Minibinder variants against a Bothrops brazili phospholipase A2 homolog

The target is basic phospholipase A2 homolog 2 from Bothrops brazili.

Target sequence: SLFELGKMILQETGKNPAKSYGAYGCYCGVLGRGKPKDATDRCCYVHKCCYKKLTGCDNKKDRYSYSWKDKTIVCGENNPCLKELCECDKAVAICLRENLNTYNKKYRYHLKPLCKKADAC

Starting binder sequence: NRLGREAAARAFIKIFVDVAGASNISEAEVREMYQWVKGPSDPDTPLAKRLYREYLRLLAKARAQ

Folding the sequences together gives this model.
């Protein structure tokens, strides 16, 4: 669910997940369209594409299990869709951490109408 | 700027409300998520007050489970 995603982002980046990523660029948050603004936004673009592969579970609302073991996210779900959902969320949390060095506050709270051309996954 | 912060505040309300449909969300999880989402709003704005009302509803839902 959105709660596990937010928790993973907090665990990997040390940042408030809503403030730092809830409305960042064109893909981080509720809207997904246009060209990604930077590496951080591309993480969220890939994450949206990861979600599109899911069949049989709801990425916003379905709860899944994972553990924080030796500073590593370990997905524990046996349901195929929930396992894939967990791996999508793990991947974006790691990607966001890896790209903190180019995170730009100017894209925080980005106005989504500025994201005009749709990209396909 | 004010427009970007208002748009973000609306998005945070939607994020929080969408999690309301999650099964088995606990009071502790509701409280933690509220701390994440409350930041972009001025506490005296209509949007901040709306978010707080949604928070109270989610707490009540969690207690009823």
């Amino acid at each position: 669910s959105l709660f596990e995603l937010g928790k993973m982002i907090l665990q990997e980046t040390g940042k408030n997940p809503a403030k730092s990523y809830g409305a960042y660029g064109c893909y981080c948050g509720v809207l997904g369209r246009g060209k990604p603004k930077d590496a951080t936004d591309r993480c969220c673009y890939v994450h949206k594409c990861c979600y599109k592969k899911l069949t049989g579970c709801d990425n916003k609302k379905d709860r899944y299990s994972y553990s924080w073991k030796d500073k590593t996210i370990v997905c524990g779900e046996n349901n195929p869709c929930l396992k894939e959902l967990c791996e999508c969320d793990k991947a974006v949390a790691i990607c966001l951490r890896e790209n903190l060095n180019t995170y730009n506050k100017k894209y925080r709270y980005h106005l989504k109408p500025l994201c005009k051309k749709a990209d396909a996954c | 700027n004010r427009l970007g912060r208002e748009a973000a505040a609306r998005a945070f309300i939607k994020i929080f409300v969408d999690v309301a449909g999650a099964s088995n969300i606990s009071e502790a999880e509701v409280r933690e998520m509220y701390q994440w989402v409350k930041g972009p709003s001025d506490p005296d704005t209509p949007l901040a007050k709306r978010l707080y009302r949604e928070y109270l509803r989610l707490l009540a839902k969690a207690r009823a489970q």

All structures and binding effects here are computed predictions that only experiments could confirm.

Q: What does I15→L + I25→Y do to the starting binder?

A: The modelled interface is essentially unchanged. L15, in the first helix, rests against target V30. In the loop that follows, I25 only grazes target R63, whereas Y25 lies against target F3 and R63 and hydrogen-bonds to target S1. These contacts bring no net benefit, so the start remains the parent, the best design so far and the base for the next.

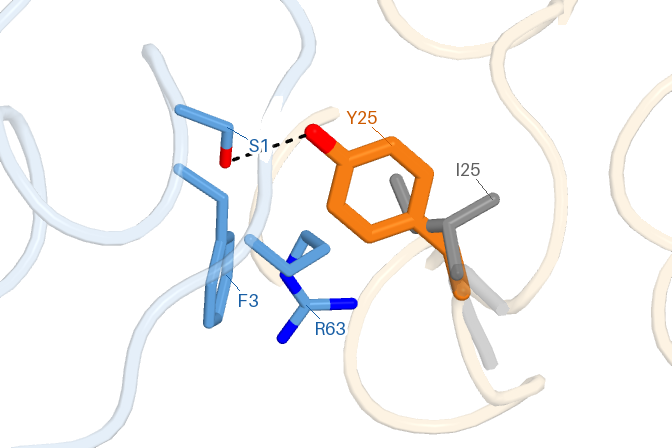
I25→Y, with the old side chain in gray, the new one in orange and target S1, F3 and R63 in blue. These views use one predicted model apiece and draw its polar contacts as dashes; only those that persist from model to model count as bonds in the text.

Q: How does G21→E + E29→M + E32→I fare?

A: The modelled interface deteriorates sharply, and the binder cannot be placed reliably. In the parent, G21 sits near target K61, while E29 and E32 on the second helix touch target F3 and form salt bridges with target R63 and K7, respectively. Hydrophobic replacements cannot pair with those charges, which may contribute to the loss.

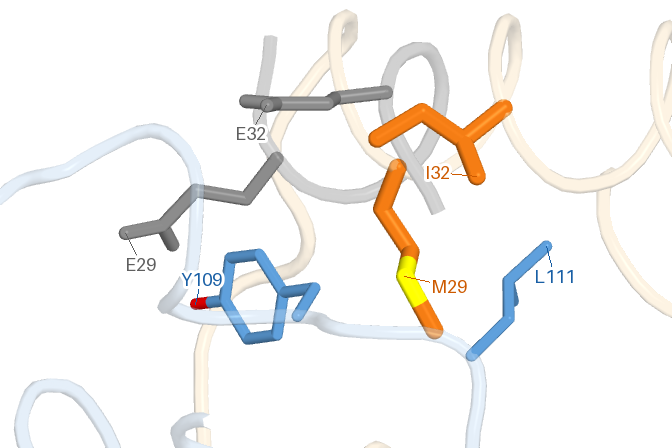
E29→M + E32→I with target Y109 and L111, the old binder overlaid on the new pose.

Q: What happens with G21→W + W36→E?

A: The modelled interface deteriorates badly, leaving no trustworthy pose. The parent's W36, on the second helix, spreads across target F3, G6, K7 and P17 and makes a backbone hydrogen bond with target N16. Glutamate seems a poor substitute for that broad ring, though the added bulk at binder position 21 could also be responsible.

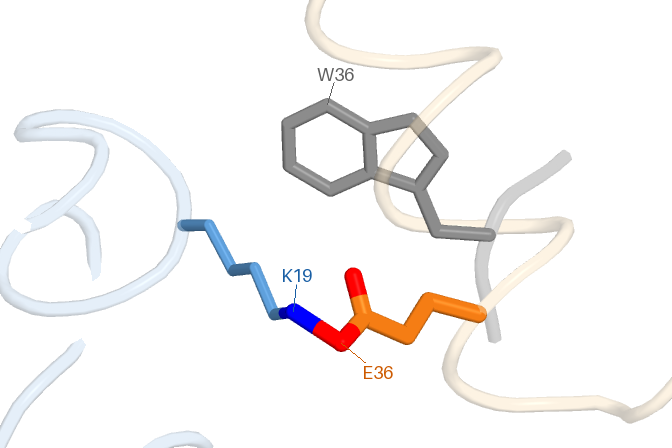
W36→E with target K19, the old binder overlaid on the new pose.

Q: What about N24→K + I25→Y, both in the loop?

A: The modelled interface deteriorates. K24 keeps the backbone hydrogen bond to target R63, and Y25 again reaches target S1, F3 and R63. New hydrogen bonds appear elsewhere, but binder R5 and E32 lose their packing against target Y109 and K7, respectively. A positive lysine beside the target's arginine may be unfavorable, although it is not tested alone.

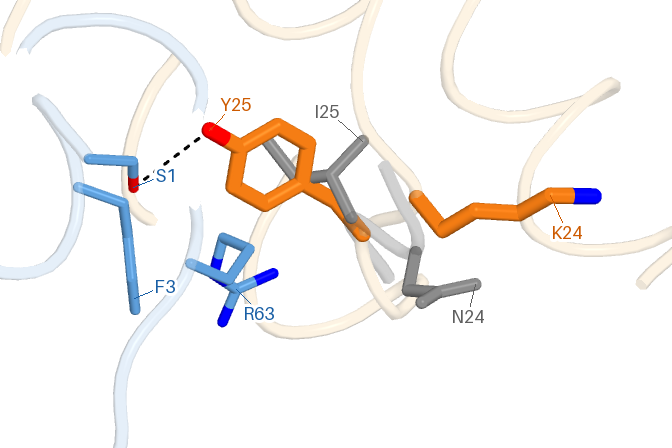
N24→K + I25→Y beside target S1, F3 and R63.

Q: What is the effect of R5→L + A22→D + W36→I?

A: The modelled interface deteriorates severely, and the binder's position becomes uncertain. In the parent, R5 leans on target Y109, A22 on target K61, and W36 on the patch around target G6. Isoleucine is hydrophobic but probably too small to cover what tryptophan does, though any of the substitutions could matter.

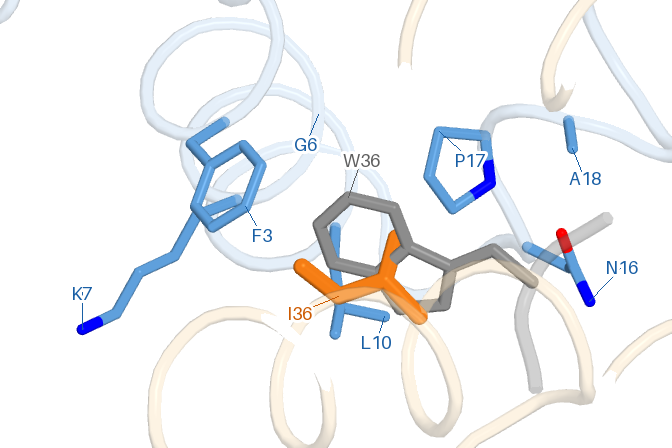
W36→I among target F3, G6, K7, L10, N16, P17 and A18.

Q: How does A11→E + E32→Q compare with the parent?

A: The modelled interface improves, and this design becomes the parent. The local contacts do not explain why: E11 only brushes target V30, where alanine sat closer, and Q32 keeps target F3 but gives up the salt bridge to target K7. The gain may lie elsewhere, as binder D18 adds a salt bridge to target K61 and binder K14 no longer sits close to the like charge of target K60.

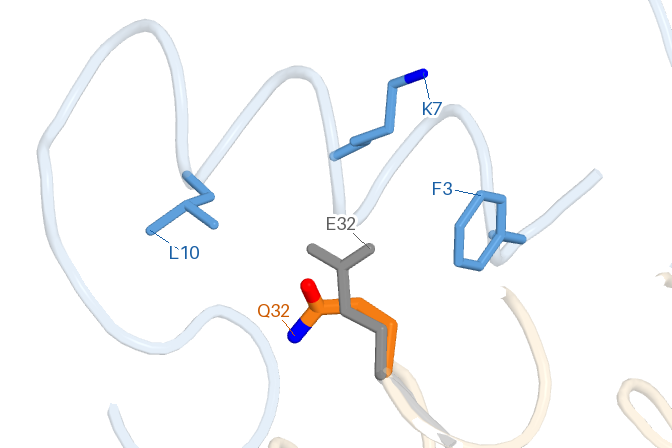
E32→Q beside target F3, K7 and L10.

Q: What follows from A7→I + S23→A?

A: The modelled interface deteriorates greatly. Neither original residue has a steady partner, whereas I7 meets target L111 and A23 makes backbone hydrogen bonds with target K61 and R63. However, binder F12 leaves target G22 and A23, and binder R5 leaves target Y109. The new contacts may come at the price of unseating the first helix.

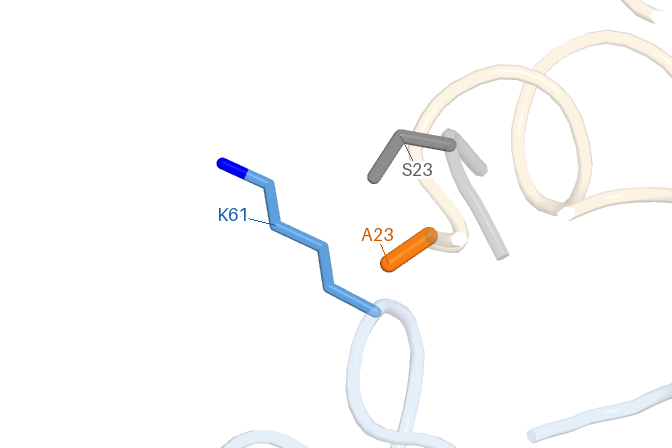
S23→A with target K61, the old binder overlaid on the new pose.

Q: What does D18→E + I25→Y do?

A: The modelled interface holds about level, so the parent stays. Like aspartate, E18 on the first helix forms salt bridges with target K60 and K61, and its longer chain also lies along the latter. Y25 engages target S1, F3 and R63 as before. Lost packing, including binder I15 against target V30, may offset these gains.

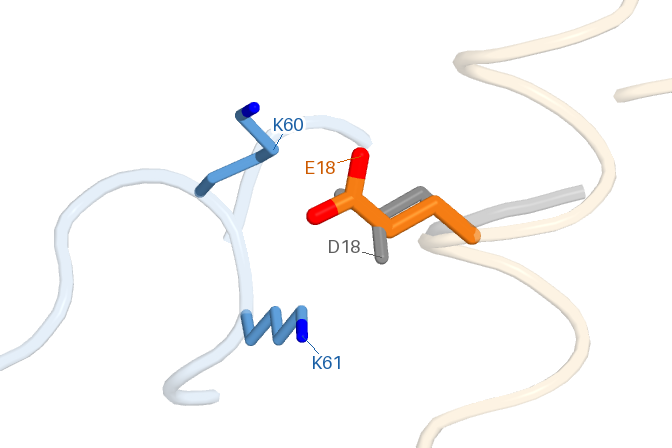
D18→E beside target K60 and K61.

Q: How does I15→L + A20→M + I25→Y fare?

A: The modelled interface improves, and all three substitutions carry forward. L15 keeps isoleucine's contact with target V30 and adds target L2 and K60. M20 reaches target F3 from a first-helix site where alanine had no steady partner, and Y25 meets target S1, F3 and R63. Since I15→L + I25→Y was neutral earlier, flexible methionine against the aromatic ring is a plausible contributor, but that comparison used a different parent.

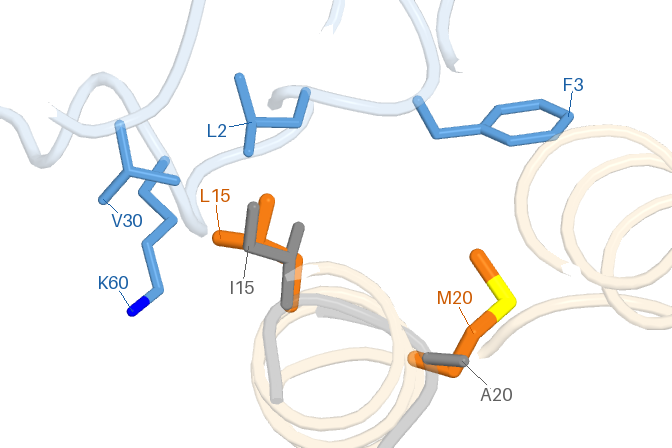
I15→L + A20→M with target L2, F3, V30 and K60.

Q: What happens with E11→Y + F12→W on the first helix?

A: There is little change in the modelled interface, and the parent is kept. Y11 touches target V30 just as glutamate does. W12 retains target A18 and G22 and extends to target K19 and Y109, but binder L15 loses target V30 and binder P40 loses target Y109. The larger rings appear to trade one set of contacts for another.

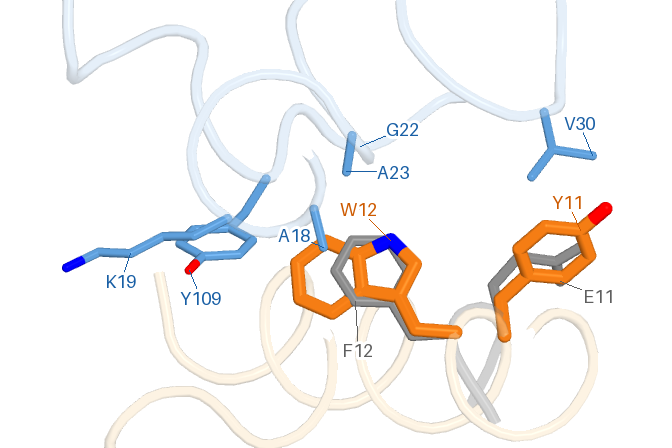
E11→Y + F12→W with target A18, K19, G22, A23, V30 and Y109.

Q: What about G4→A + W36→L?

A: The modelled interface deteriorates steeply, with no dependable pose. The parent's G4 skims target Y109 and L111, while its W36 covers target F3, G6, K7, L10 and P17. Leucine may be unable to span that surface, though an extra methyl group at binder position 4 could also interfere.

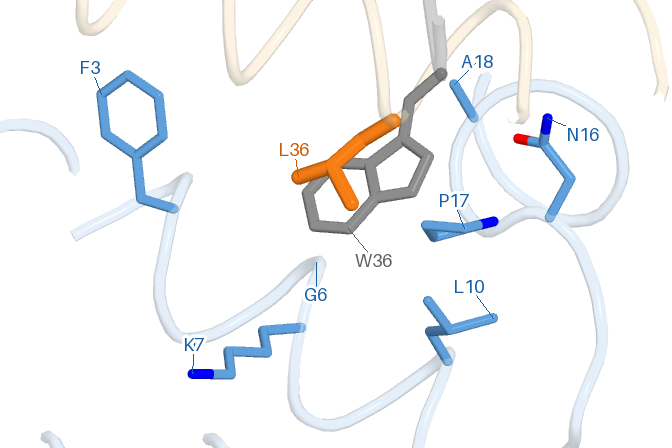
W36→L among target F3, G6, K7, L10, N16, P17 and A18.

Q: What is the effect of N1→I + Y25→Q?

A: The modelled interface deteriorates markedly. At the binder's tip, I1 loses asparagine's faint contact with target R108 and Y109. Q25 hydrogen-bonds to target R63 but gives up tyrosine's packing and its bond to target S1, and the salt bridge from binder D18 to target K60 also disappears. Losing the ring beside target F3 is a likely factor, though not an isolated one.

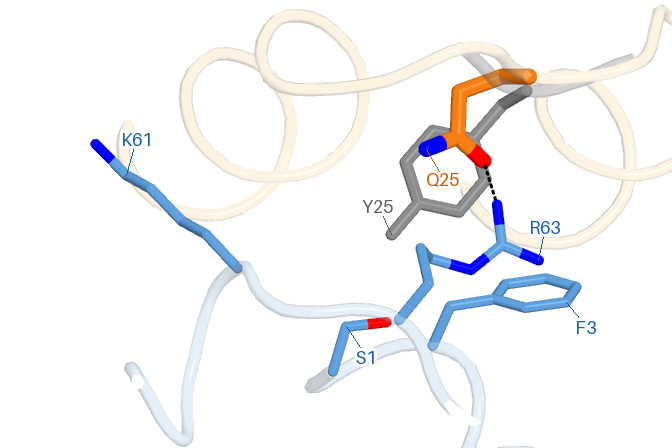
Y25→Q beside target S1, F3, K61 and R63.

Q: How does E29→N + V37→L, on the second helix, compare?

A: The modelled interface deteriorates heavily, and no pose is convincing. The parent's V37 only grazes target A18, whereas its E29 touches target F3 and pairs with target R63. Shorter, neutral asparagine cannot make that salt bridge, which may matter more than the extra bulk of leucine.

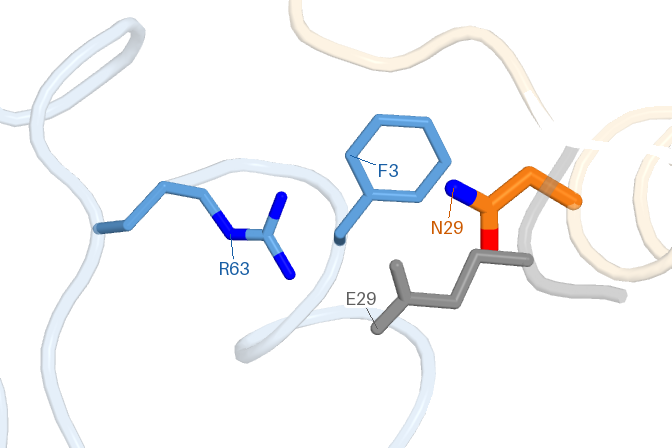
E29→N beside target F3 and R63.

Q: What follows from S23→I + P40→A + S41→V?

A: The modelled interface stays much the same, as does the choice of parent. A40, at the end of the second helix, swaps proline's contact with target Y109 for target A18 and K19. I23 loses serine's hydrogen bond to the target K61 backbone, and binder position 41 remains without a steady partner. Gains and losses may simply cancel.

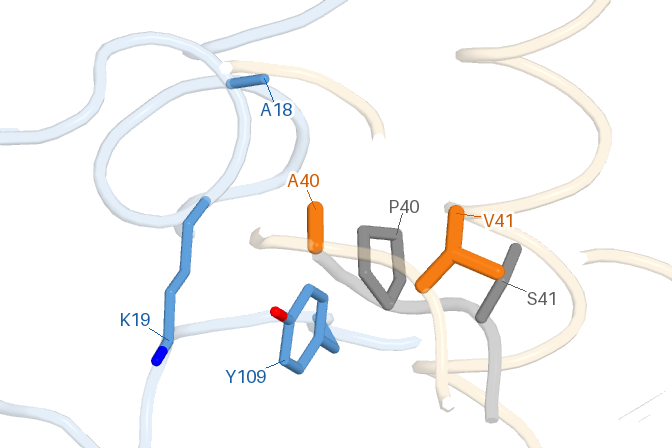
P40→A + S41→V with target A18, K19 and Y109.

Q: What does G4→I + E29→F do?

A: The modelled interface deteriorates drastically, and the binder has no reliable placement. Phenylalanine might suit target F3, but it cannot replace glutamate's salt bridge to target R63. Isoleucine also adds bulk where glycine lay near target Y109 and L111, so the cause remains ambiguous.

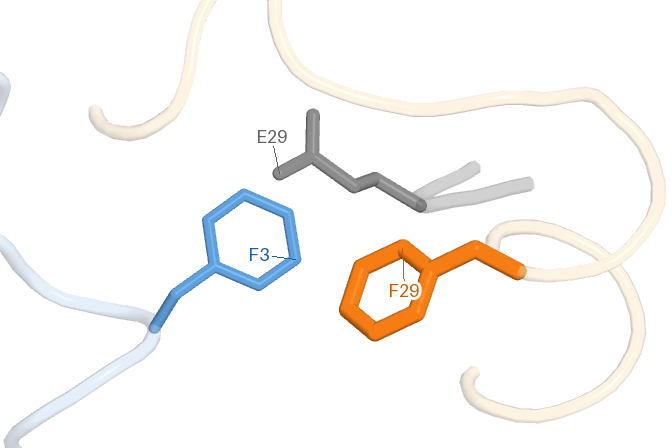
E29→F with target F3, the old binder overlaid on the new pose.

Q: How does E11→A + L15→E + Y25→F fare?

A: The modelled interface is about as good as before, and the parent stands. A11 only brushes target V30. E15 preserves leucine's contacts and forms a salt bridge with target K60, while binder D18 loses its own. F25 still lies against target F3 and R63 without bonding to target S1, suggesting that the ring matters more than tyrosine's hydroxyl.

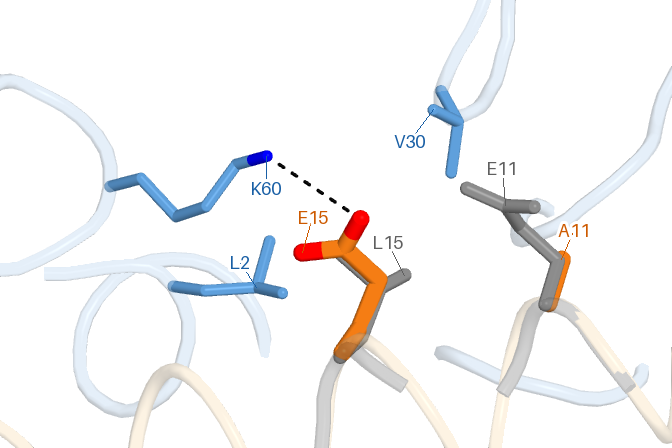
E11→A + L15→E with target L2, V30 and K60.

Q: What happens with F12→L + Q32→D + W36→F?

A: The modelled interface deteriorates sharply, leaving the pose unresolved. Each substitution shrinks a contacting side chain: in the parent, F12 covers target A18 and G22, Q32 touches target F3, and W36 spans the patch around target G6. An aromatic ring alone may not suffice at binder position 36, but the effects cannot be separated.

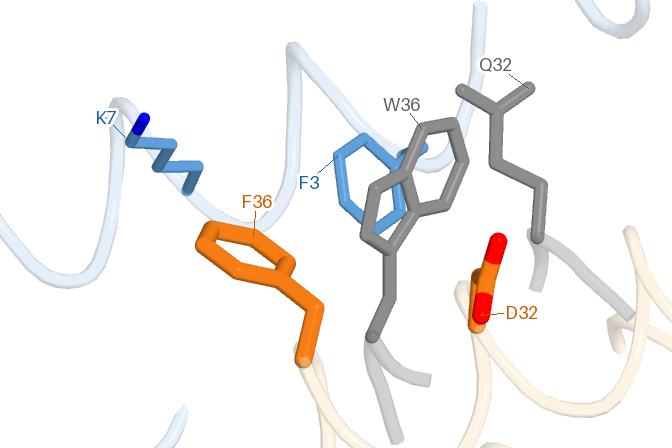
Q32→D + W36→F with target F3 and K7, the old binder overlaid on the new pose.

Q: What is the effect of D18→E + P40→A?

A: The modelled interface improves slightly, making this the new parent. D18 pairs only with target K60, while the longer E18 forms salt bridges with both target K60 and K61. A40 trades proline's packing against target Y109 for a backbone hydrogen bond to it, and settles against target A18 and K19. Each substitution appeared earlier in a neutral design, so the small benefit may depend on context.

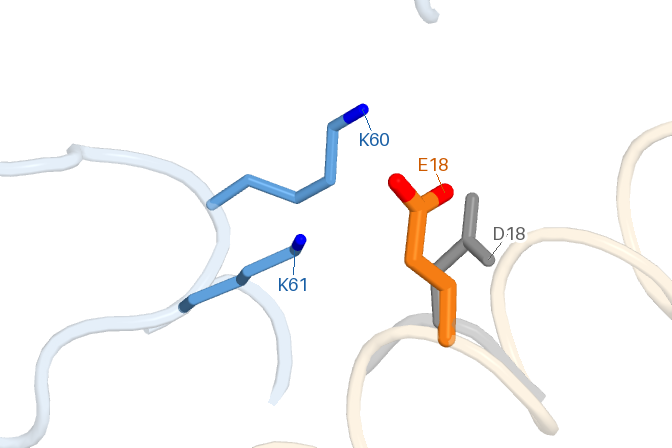
D18→E beside target K60 and K61.

This last design is the best overall, carrying A11→E + I15→L + D18→E + A20→M + I25→Y + E32→Q + P40→A. Its interface is confidently modelled and predicted to be far better than that of the start.

Final binder sequence: NRLGREAAAREFIKLFVEVMGASNYSEAEVRQMYQWVKGASDPDTPLAKRLYREYLRLLAKARAQ

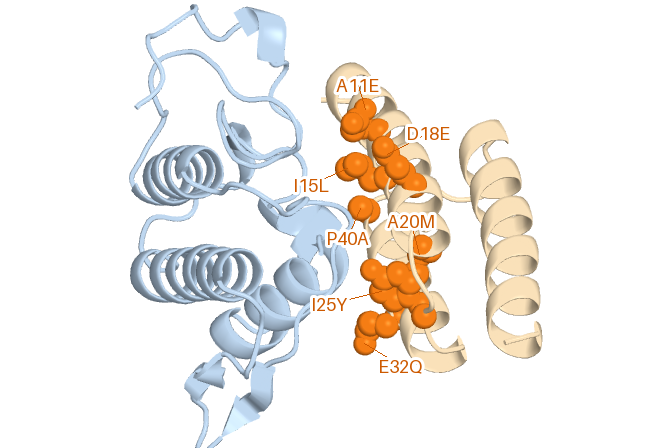
The final complex, with the target in pale blue, the binder in pale orange and side chains that differ from the start as orange spheres.

The predictions favor a binder that surrounds target F3 and pairs acidic side chains with the basic patch of target K60, K61 and R63. On the second helix, that means tryptophan at 36 for the surface around target G6, and glutamate at 29 for target R63. Every design replacing either fares far worse, though always alongside other substitutions. Neutral glutamine serves at binder position 32, so not every salt bridge appears necessary.

In the binder's loop, the models favor an aromatic ring at 25. Along the first helix, they favor methionine at 20 against target F3, an acid at 18 for the target lysines, an aromatic residue at 12 over target A18 and G22, and a side chain at 15 that reaches target L2 and V30. Binder position 11 is tolerant, and alanine fits at 40.

The predicted results argue against shrinking binder W36, removing the charge of E29 or losing the ring at 25. More tentatively, they discourage lysine at binder position 24 and added bulk at 4, 7 or 21.